# An antibody Fv against a Streptomyces dehydrogenase

A tyrosine on one of the target's strands marked the site, lying where the antibody's heavy and light chains met. The target was a dehydrogenase from Streptomyces, possibly just one domain of it, and the binder was an antibody Fv. All structures and effects on binding described here were computed, and none was measured.

Target sequence: MSASSSGPVGSWTGTVSYDKQVDAYTANFADDGSVSMDTEKSSGSGNWTATESDAFHFTVREVFKGQQISPTGKTVAYIQIEVDARLSGSEFSGSGKATVYGTDGSVVYSTVAETTARRSG

Starting design: VH: QVQLKQSGAELVRPGASVKLSCKASGYTFTNDTINWLKKRPGQGLEWIARINPKKGIIYYNENFKDKATLTAEKSSSNVYMQLSSLTSEDSAVYFCARSVSFFGGEDGSLLDVWGTGTTVTVSS VL: DIVMTQSQKFMSTSGGDRVSITCKTSQNIYTQVAWFQQKPGQSPKLLIYSASVRYTGVSDRFTGSGSGTEFIFTISYAQSEDLADYFCHQDYSNTFTFGAGTKLELK

In silico complex, binder last:
Amino acid sequence: MSASSSGPVGSWTGTVSYDKQVDAYTANFADDGSVSMDTEKSSGSGNWTATESDAFHFTVREVFKGQQISPTGKTVAYIQIEVDARLSGSEFSGSGKATVYGTDGSVVYSTVAETTARRSG
Amino acid sequence: QVQLKQSGAELVRPGASVKLSCKASGYTFTNDTINWLKKRPGQGLEWIARINPKKGIIYYNENFKDKATLTAEKSSSNVYMQLSSLTSEDSAVYFCARSVSFFGGEDGSLLDVWGTGTTVTVSS
Amino acid sequence: DIVMTQSQKFMSTSGGDRVSITCKTSQNIYTQVAWFQQKPGQSPKLLIYSASVRYTGVSDRFTGSGSGTEFIFTISYAQSEDLADYFCHQDYSNTFTFGAGTKLELK
């Protein structure tokens, strides 16, 4: 699955909603199964796999640009985003979860994540 | 230490209005959201509304949109809830509670700090 | 609105036993559940959020589990100071809702 007609390969702009807020992002899905995803606050990388002809799963670890301390006093290591997505034309939508991990490896927070995106190039 | 201090008990007549206050201390009155909740004996908590005092953004429970009005006064770190057209059904303990966001957003989900409650008694 | 159902209005303990309280939801809310303790005349106290994460300073005797539409709150061995009302809460929607509560009392 290497052509754009067979998956999410390419560049995307979208929004992700979580914890009652919405962030804009850019993402690039490569044909080797890698993905990058950047927001104003964070940058991240991960992997994607096809699940059906018009569906895929991706996992990204996002790191904040500055050190973050959670409201519960834990130092944040990264946010893991896991999404099941479905393509429709030049768009995709999906849902999953965002999990905040502390530097001690514990789960600090978990919330639902929902996203929509459109191809940008 | 983050604290929410609520105004004292109120005894009011049917048809009147009352304005309850919730004063935040121990942090900058910024991105946290202040929620108001109603507790009657033998019933579960009912969420009334929340306000982001920095942005002035307010969300109301549909069931309370004609009953409650939220305002904030940043200079005094106060959030207010006015209850109008009071009836005996409005007799309750009213709590304020902050909700925090893990990501610095305009709204939050974690109801971690609660005020001590304000009892409102509507005389019959 | 998302309905949070706690089918047990009362639960009994003789002390030292395991107590589990179930919260069922009217729709999938993923893991967006919190559990609160409230004693008479006091404000609610947050124990568990994100379905299973203990809030700061909360005893490890309190645990939460579940996802989707069914969530369980457990006290591994109940003590006299645990006698209280316990209720679930969802923050998935913009309109927060709560379970009616389960009162833990002595047998």

The prefixes H: and L: mark the binder's heavy and light chains, and residues without a prefix belong to the target. Numbering is sequential along each chain rather than following an antibody scheme.

In the starting model, that tyrosine, Tyr109, lay against H:Phe102, H:Phe103 and L:Tyr49. CDR-H3 also reached Tyr18 through Gln21 and the loop around Pro71, while the light chain followed the strand from Val108 to Val112. Each round began from the best design so far and was compared with it.

## The heavy-chain loops

Round 1 introduced H:p.Phe102Leu + H:p.Gly105Ala in CDR-H3 and brought a large predicted loss. H:Phe102 had rested against Ser70, Pro71, Val108 and Tyr109, and the backbone of H:Gly105 had hydrogen-bonded to Gln21. The variant could not be placed reliably on the target, so its contacts were unknown. Leucine lacks a flat ring to lay against proline and tyrosine, and alanine restricts the backbone, so either could have been responsible.

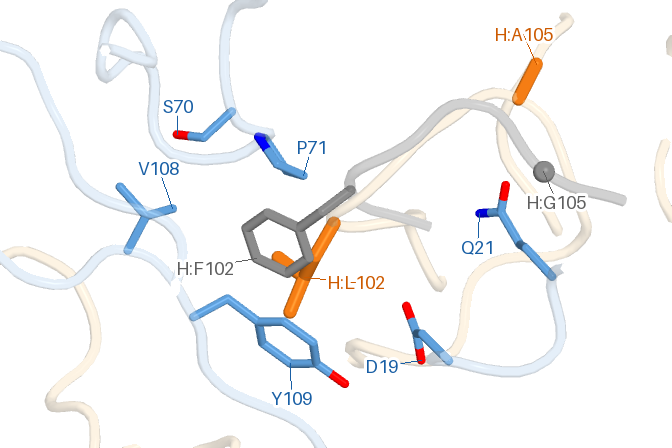
H:p.Phe102Leu + H:p.Gly105Ala are shown with target Gln21, Ser70, Pro71, Val108 and Tyr109, with old side chains gray, new ones orange and target residues blue. In every panel, a dashed line is a polar contact in that particular model; the text goes by what most predictions agree on, which may be fewer bonds.

In round 2, H:p.Gly104Ser made the Fv less likely to bind, by the model. This CDR-H3 glycine had only grazed Gln21. Serine made no lasting contact, and the neighboring bond from H:Gly105 to Gln21 disappeared. The loop may have needed a backbone shape that glycine adopts more easily.

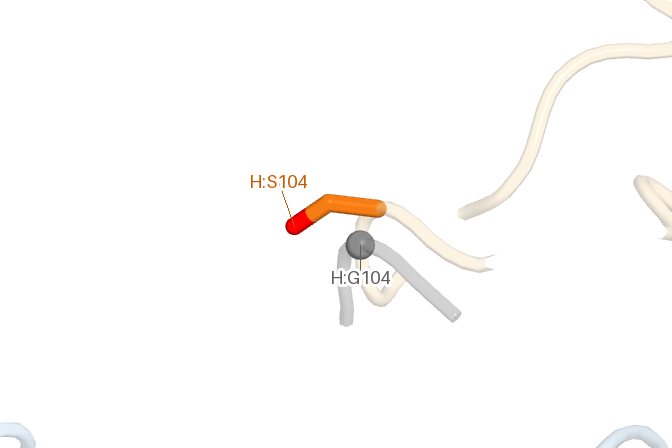
H:p.Gly104Ser is shown, with no target residue near enough to be drawn.

Round 3 tested H:p.Gly108Phe, further along CDR-H3, and the result was a predicted loss. The glycine had made no stable contact, and the new ring merely brushed Asp19. Hydrogen bonds from H:Gly105 to Gln21 and from H:Ser109 to Asp19 were lost, suggesting that the side chain disturbed the loop while offering little in return.

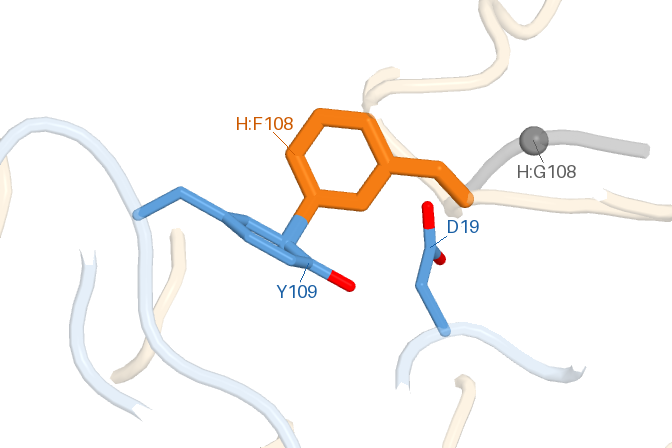
H:p.Gly108Phe is shown with target Asp19 and Tyr109, the old binder laid onto the new pose.

With H:p.Thr33Tyr in CDR-H1, round 4 gave a design less likely to bind, by the model. Neither threonine nor tyrosine held any contact with the target, although H:Ser109 gained a hydrogen bond to Tyr109. The contacts did not explain the outcome. After this round, the starting design remained the best design so far.

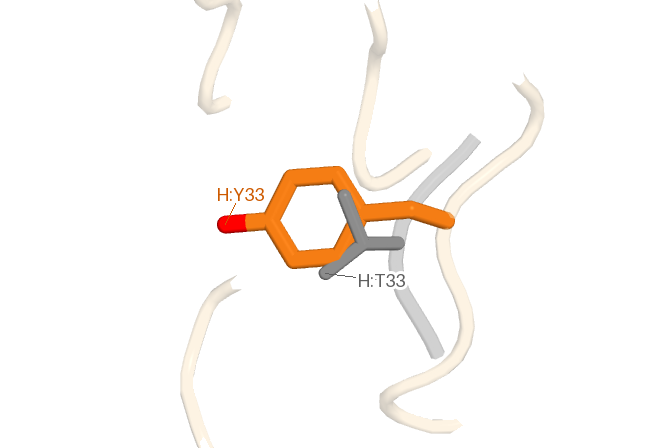
H:p.Thr33Tyr is shown, with no target residue within drawing distance.

Round 5 made the CDR-H3 replacement H:p.Asp107Gly, for a predicted gain. The aspartate had leaned on Lys20, whereas glycine had no persistent contact. H:Phe103 now reached Gln21 and H:Ser109 hydrogen-bonded to Tyr109, while the bond from H:Gly105 to Gln21 was lost. Added flexibility, or the removal of a negative charge near Asp19, may have outweighed the contact with the lysine. The replacement was carried forward.

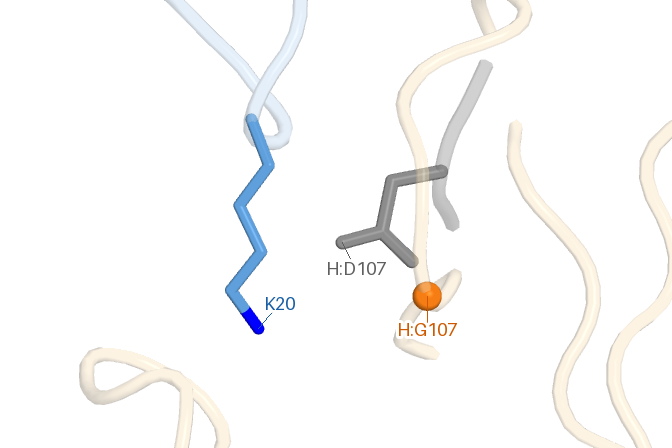
H:p.Asp107Gly is shown beside target Lys20.

## The light-chain face

Round 6 combined L:p.Val53Ile + L:p.Tyr92Phe, in CDR-L2 and CDR-L3, with essentially no predicted change. Isoleucine kept valine's contact with Val107 and extended to Tyr109. Phenylalanine stayed on Val112 but lacked the hydroxyl that had bonded to Glu114, and H:Phe103 lost touch with Gln21. Both replacements preserved the main nonpolar contacts, which may explain the even result. The pair was not kept.

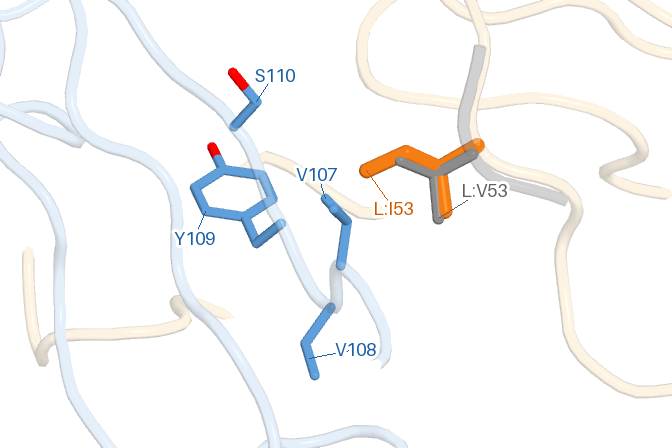
L:p.Val53Ile is shown with target Val107, Val108, Tyr109 and Ser110.

In round 7, L:p.Val53Ile alone left the Fv about as likely to bind, by the model. Isoleucine again added Tyr109 to the contact with Val107, so touching more of the target was not enough to help. Valine stayed, and the two rounds together suggested that the hydroxyl of L:Tyr92 contributed little.

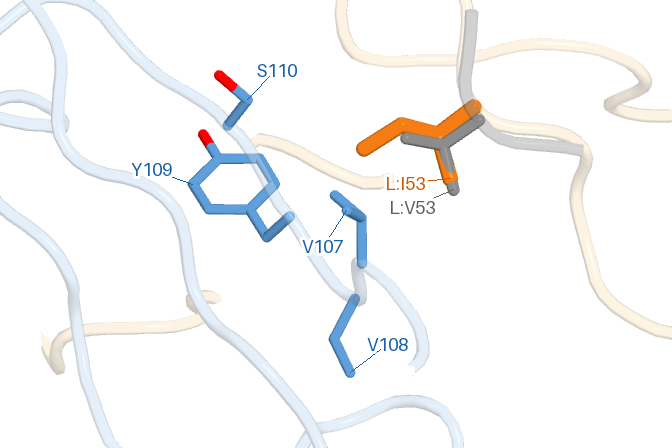
L:p.Val53Ile is shown next to the target stretch from Val107 to Ser110.

Round 8 paired L:p.Ser50Gln + L:p.Tyr55Ser in CDR-L2, and a large predicted loss followed. Glutamine retained serine's packing and hydrogen bond at Ser110 and also met Tyr109. Shortening L:Tyr55 removed a faint contact with Thr72. Elsewhere, L:Tyr49 lost its bond to the Val108 backbone and H:Phe102 left Ser70. H:Phe103 exchanged Gln21 for Ala98 and Thr111, and H:Gly105 regained its bond to Gln21. These scattered changes suggested a shifted fit, which could not be assigned to either replacement alone. Both were discarded.

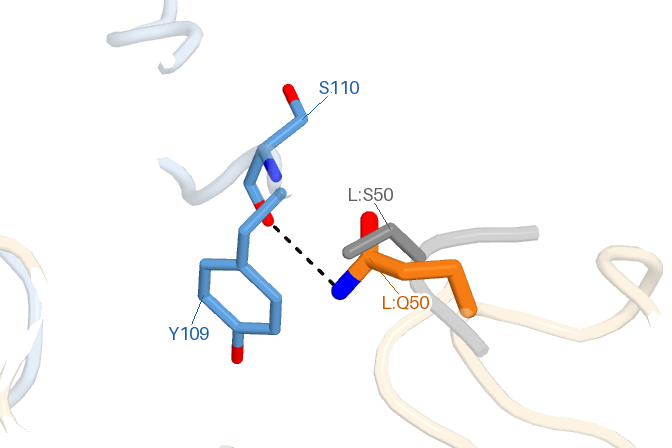
L:p.Ser50Gln is shown with target Tyr109 and Ser110.

After L:p.Tyr30Leu in round 9, the Fv was much less likely to bind, by the model. This CDR-L1 tyrosine had covered Ser95 and Val112 and hydrogen-bonded to Ser95. Leucine kept only Val112, and H:Phe103 lost its contact with Gln21. A smaller aliphatic side chain apparently could not span this patch, and tyrosine was retained.

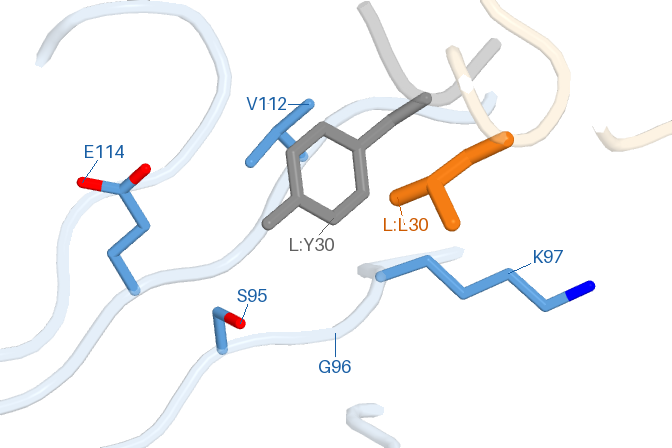
L:p.Tyr30Leu is shown with target Ser95, Gly96, Lys97, Val112 and Glu114.

## CDR-H3 and the surrounding light-chain contacts

Round 10 tried H:p.Phe103Ser in CDR-H3 and produced a predicted loss. Phenylalanine had nestled among Tyr18, Asp19, Gln21, Phe64, Ile79, Val100 and Tyr109, with its backbone bonded to Asp19. Serine touched only Tyr18 and Gln21, and the bond from H:Ser109 to Tyr109 vanished. A small polar residue probably left this largely hydrophobic pocket unfilled, and the variant was set aside.

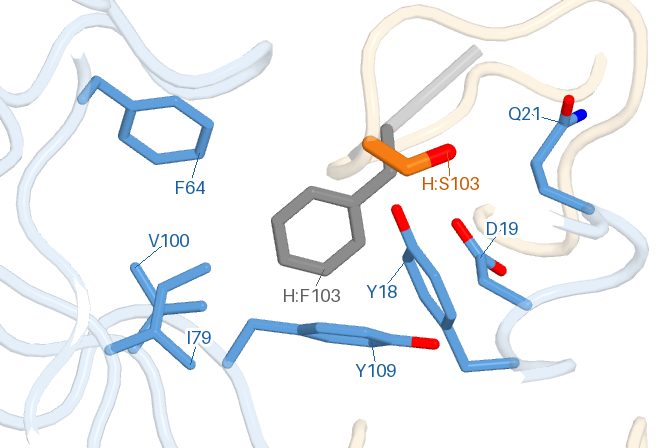
H:p.Phe103Ser is shown among target Tyr18, Phe64, Ile79, Val100 and Tyr109.

Round 11 joined H:p.Ser99Leu + L:p.Tyr30Trp, making the Fv more likely to bind, by the model. Position H:99, at the start of CDR-H3, had no stable target contact as either residue. Tryptophan gave up tyrosine's interactions with Ser95 but lay across Gly96, Lys97 and Val112. H:Tyr59 reached Lys20, and H:Glu106 and H:Gly107 formed backbone-to-backbone bonds with Asp19. The bonds from H:Ser109 to Tyr109, L:Gln32 to Thr111 and L:Asp91 to Lys20 were lost.

Together with the leucine result at L:30, this suggested that a broad aromatic face suited the patch. H:Leu99 could also have helped by reshaping CDR-H3, however, and the effects were not separated. Both replacements entered the best design so far.

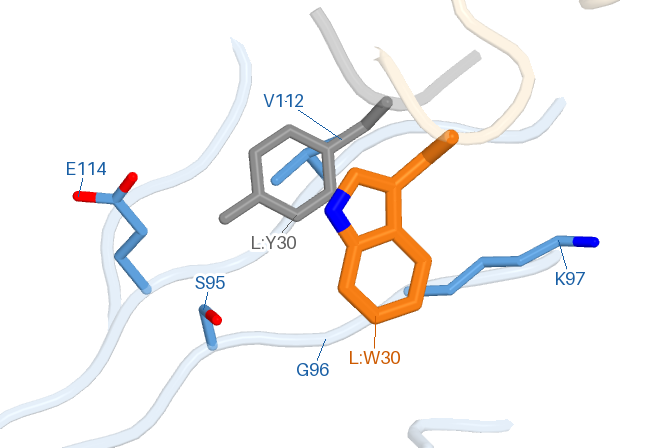
L:p.Tyr30Trp is shown with target Ser95, Gly96, Lys97, Val112 and Glu114.

In round 12, H:p.Gly108Ser + L:p.Tyr92Phe caused a large predicted loss. Glycine's faint contacts with Asp19 and Tyr109 disappeared, while either ring at L:92 sat on Val112. H:Tyr59 left Lys20, H:Phe102 left Val108, and H:Glu106 lost its backbone bond with Asp19. Because L:Phe92 had seemed tolerated earlier and H:Gly108 had already proved sensitive, serine was the likelier cause, though it was not tested alone. Neither replacement was kept.

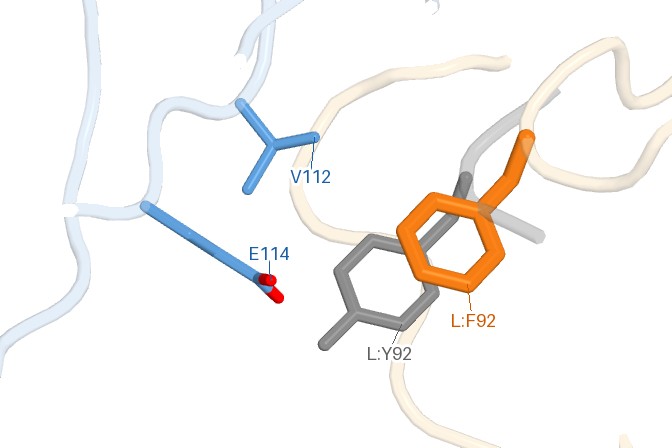
L:p.Tyr92Phe is shown with target Val112 and Glu114.

Round 13 brought L:p.Thr31Gln to CDR-L1 and yielded a predicted gain. Threonine had hydrogen-bonded to Ser110. Glutamine preserved that bond, settled against Lys97 and Ser110, and bonded to the Thr111 backbone. Its greater reach and an amide that both donates and accepts hydrogen bonds probably suited the strand's exposed polar groups. It was carried forward.

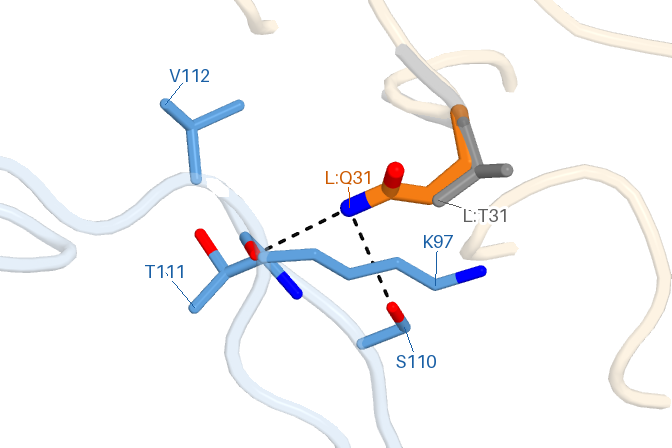
L:p.Thr31Gln is shown with target Lys97, Ser110, Thr111 and Val112.

With H:p.Phe102Leu + L:p.Tyr49Arg, round 14 left the Fv far less likely to bind, by the model. H:Phe102 had contacted Ser70, Pro71 and Tyr109. The framework residue L:Tyr49 had also lain against Tyr109 and bonded to the Val108 backbone. No dependable pose emerged, and the pair was dropped. Removing rings from around Tyr109 was a plausible cause, but H:Leu102 was never tested by itself.

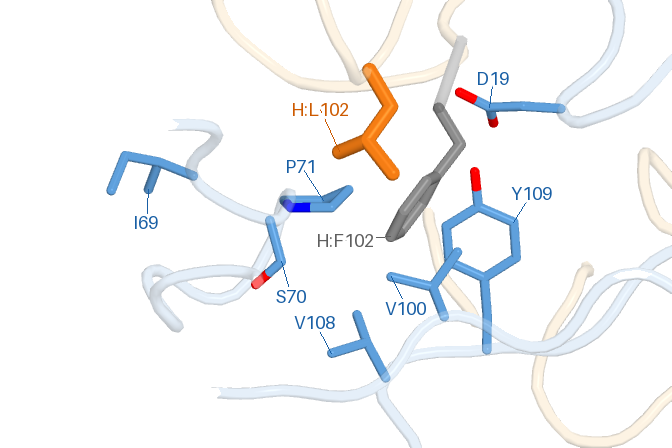
H:p.Phe102Leu is shown with target Ser70, Pro71, Val108 and Tyr109.

Round 15 introduced H:p.Glu106Tyr + L:p.Gln32Trp, and the predicted loss was large. H:Glu106 in CDR-H3 had only skimmed Asp19 and Lys20, while L:Gln32 in CDR-L1 had hydrogen-bonded to Thr111 and pressed against Thr111 and Val112. The variant's placement was too uncertain to give contacts. Either bulky ring might have crowded the interface, and neither was adopted.

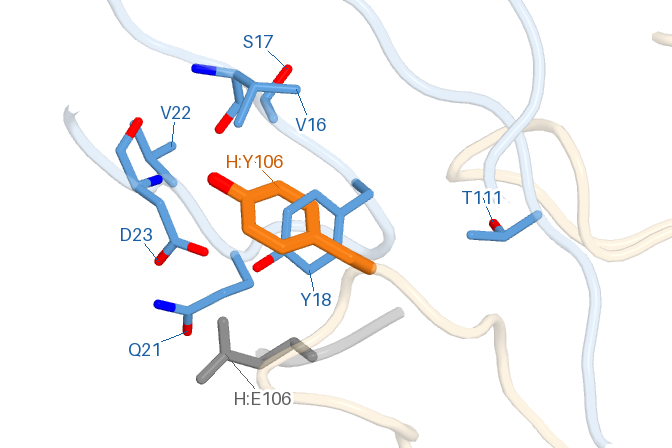
H:p.Glu106Tyr is shown with target Tyr18, Gln21, Asp23 and Thr111, the variant laid onto the earlier design's pose.

## The whole interface

The best design overall came from round 13 and carried H:p.Ser99Leu + H:p.Asp107Gly + L:p.Tyr30Trp + L:p.Thr31Gln. It showed a large predicted gain over the starting design, and its interface was modelled with confidence.

Final design: VH: QVQLKQSGAELVRPGASVKLSCKASGYTFTNDTINWLKKRPGQGLEWIARINPKKGIIYYNENFKDKATLTAEKSSSNVYMQLSSLTSEDSAVYFCARLVSFFGGEGGSLLDVWGTGTTVTVSS VL: DIVMTQSQKFMSTSGGDRVSITCKTSQNIWQQVAWFQQKPGQSPKLLIYSASVRYTGVSDRFTGSGSGTEFIFTISYAQSEDLADYFCHQDYSNTFTFGAGTKLELK

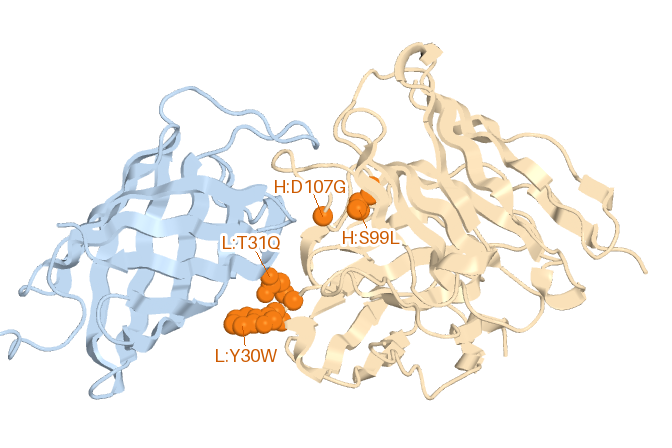
The whole final complex is shown with the target pale blue, the binder pale orange and side chains that differ from the start as orange spheres.

The predictions favored aromatic side chains around Tyr109, with H:Phe103 reaching toward Tyr18 and Val100, H:Phe102 against Pro71, and L:Tyr49 beside Val108. Of these, only H:Phe103 was tested alone. They also favored a broad ring at L:30 over Gly96 and Val112, with tryptophan preferred in combination with H:Leu99.

Along Ser110 and Thr111, the favored design offered hydrogen-bonding side chains at L:Gln31, L:Gln32 and L:Ser50. Near Asp19, the predictions favored glycine at H:104, H:107 and H:108, with H:Gly107 meeting the target through its backbone. Conservative changes at L:53, and probably L:92, made little difference.

The changes to avoid, by the model, were shrinking the rings at H:103 and L:30, adding side chains at H:104 or H:108, and placing tyrosine at H:33. Paired replacements also argued, less directly, against removing other aromatics around Tyr109, altering L:Ser50 together with L:Tyr55, or putting bulky rings at H:106 and L:32.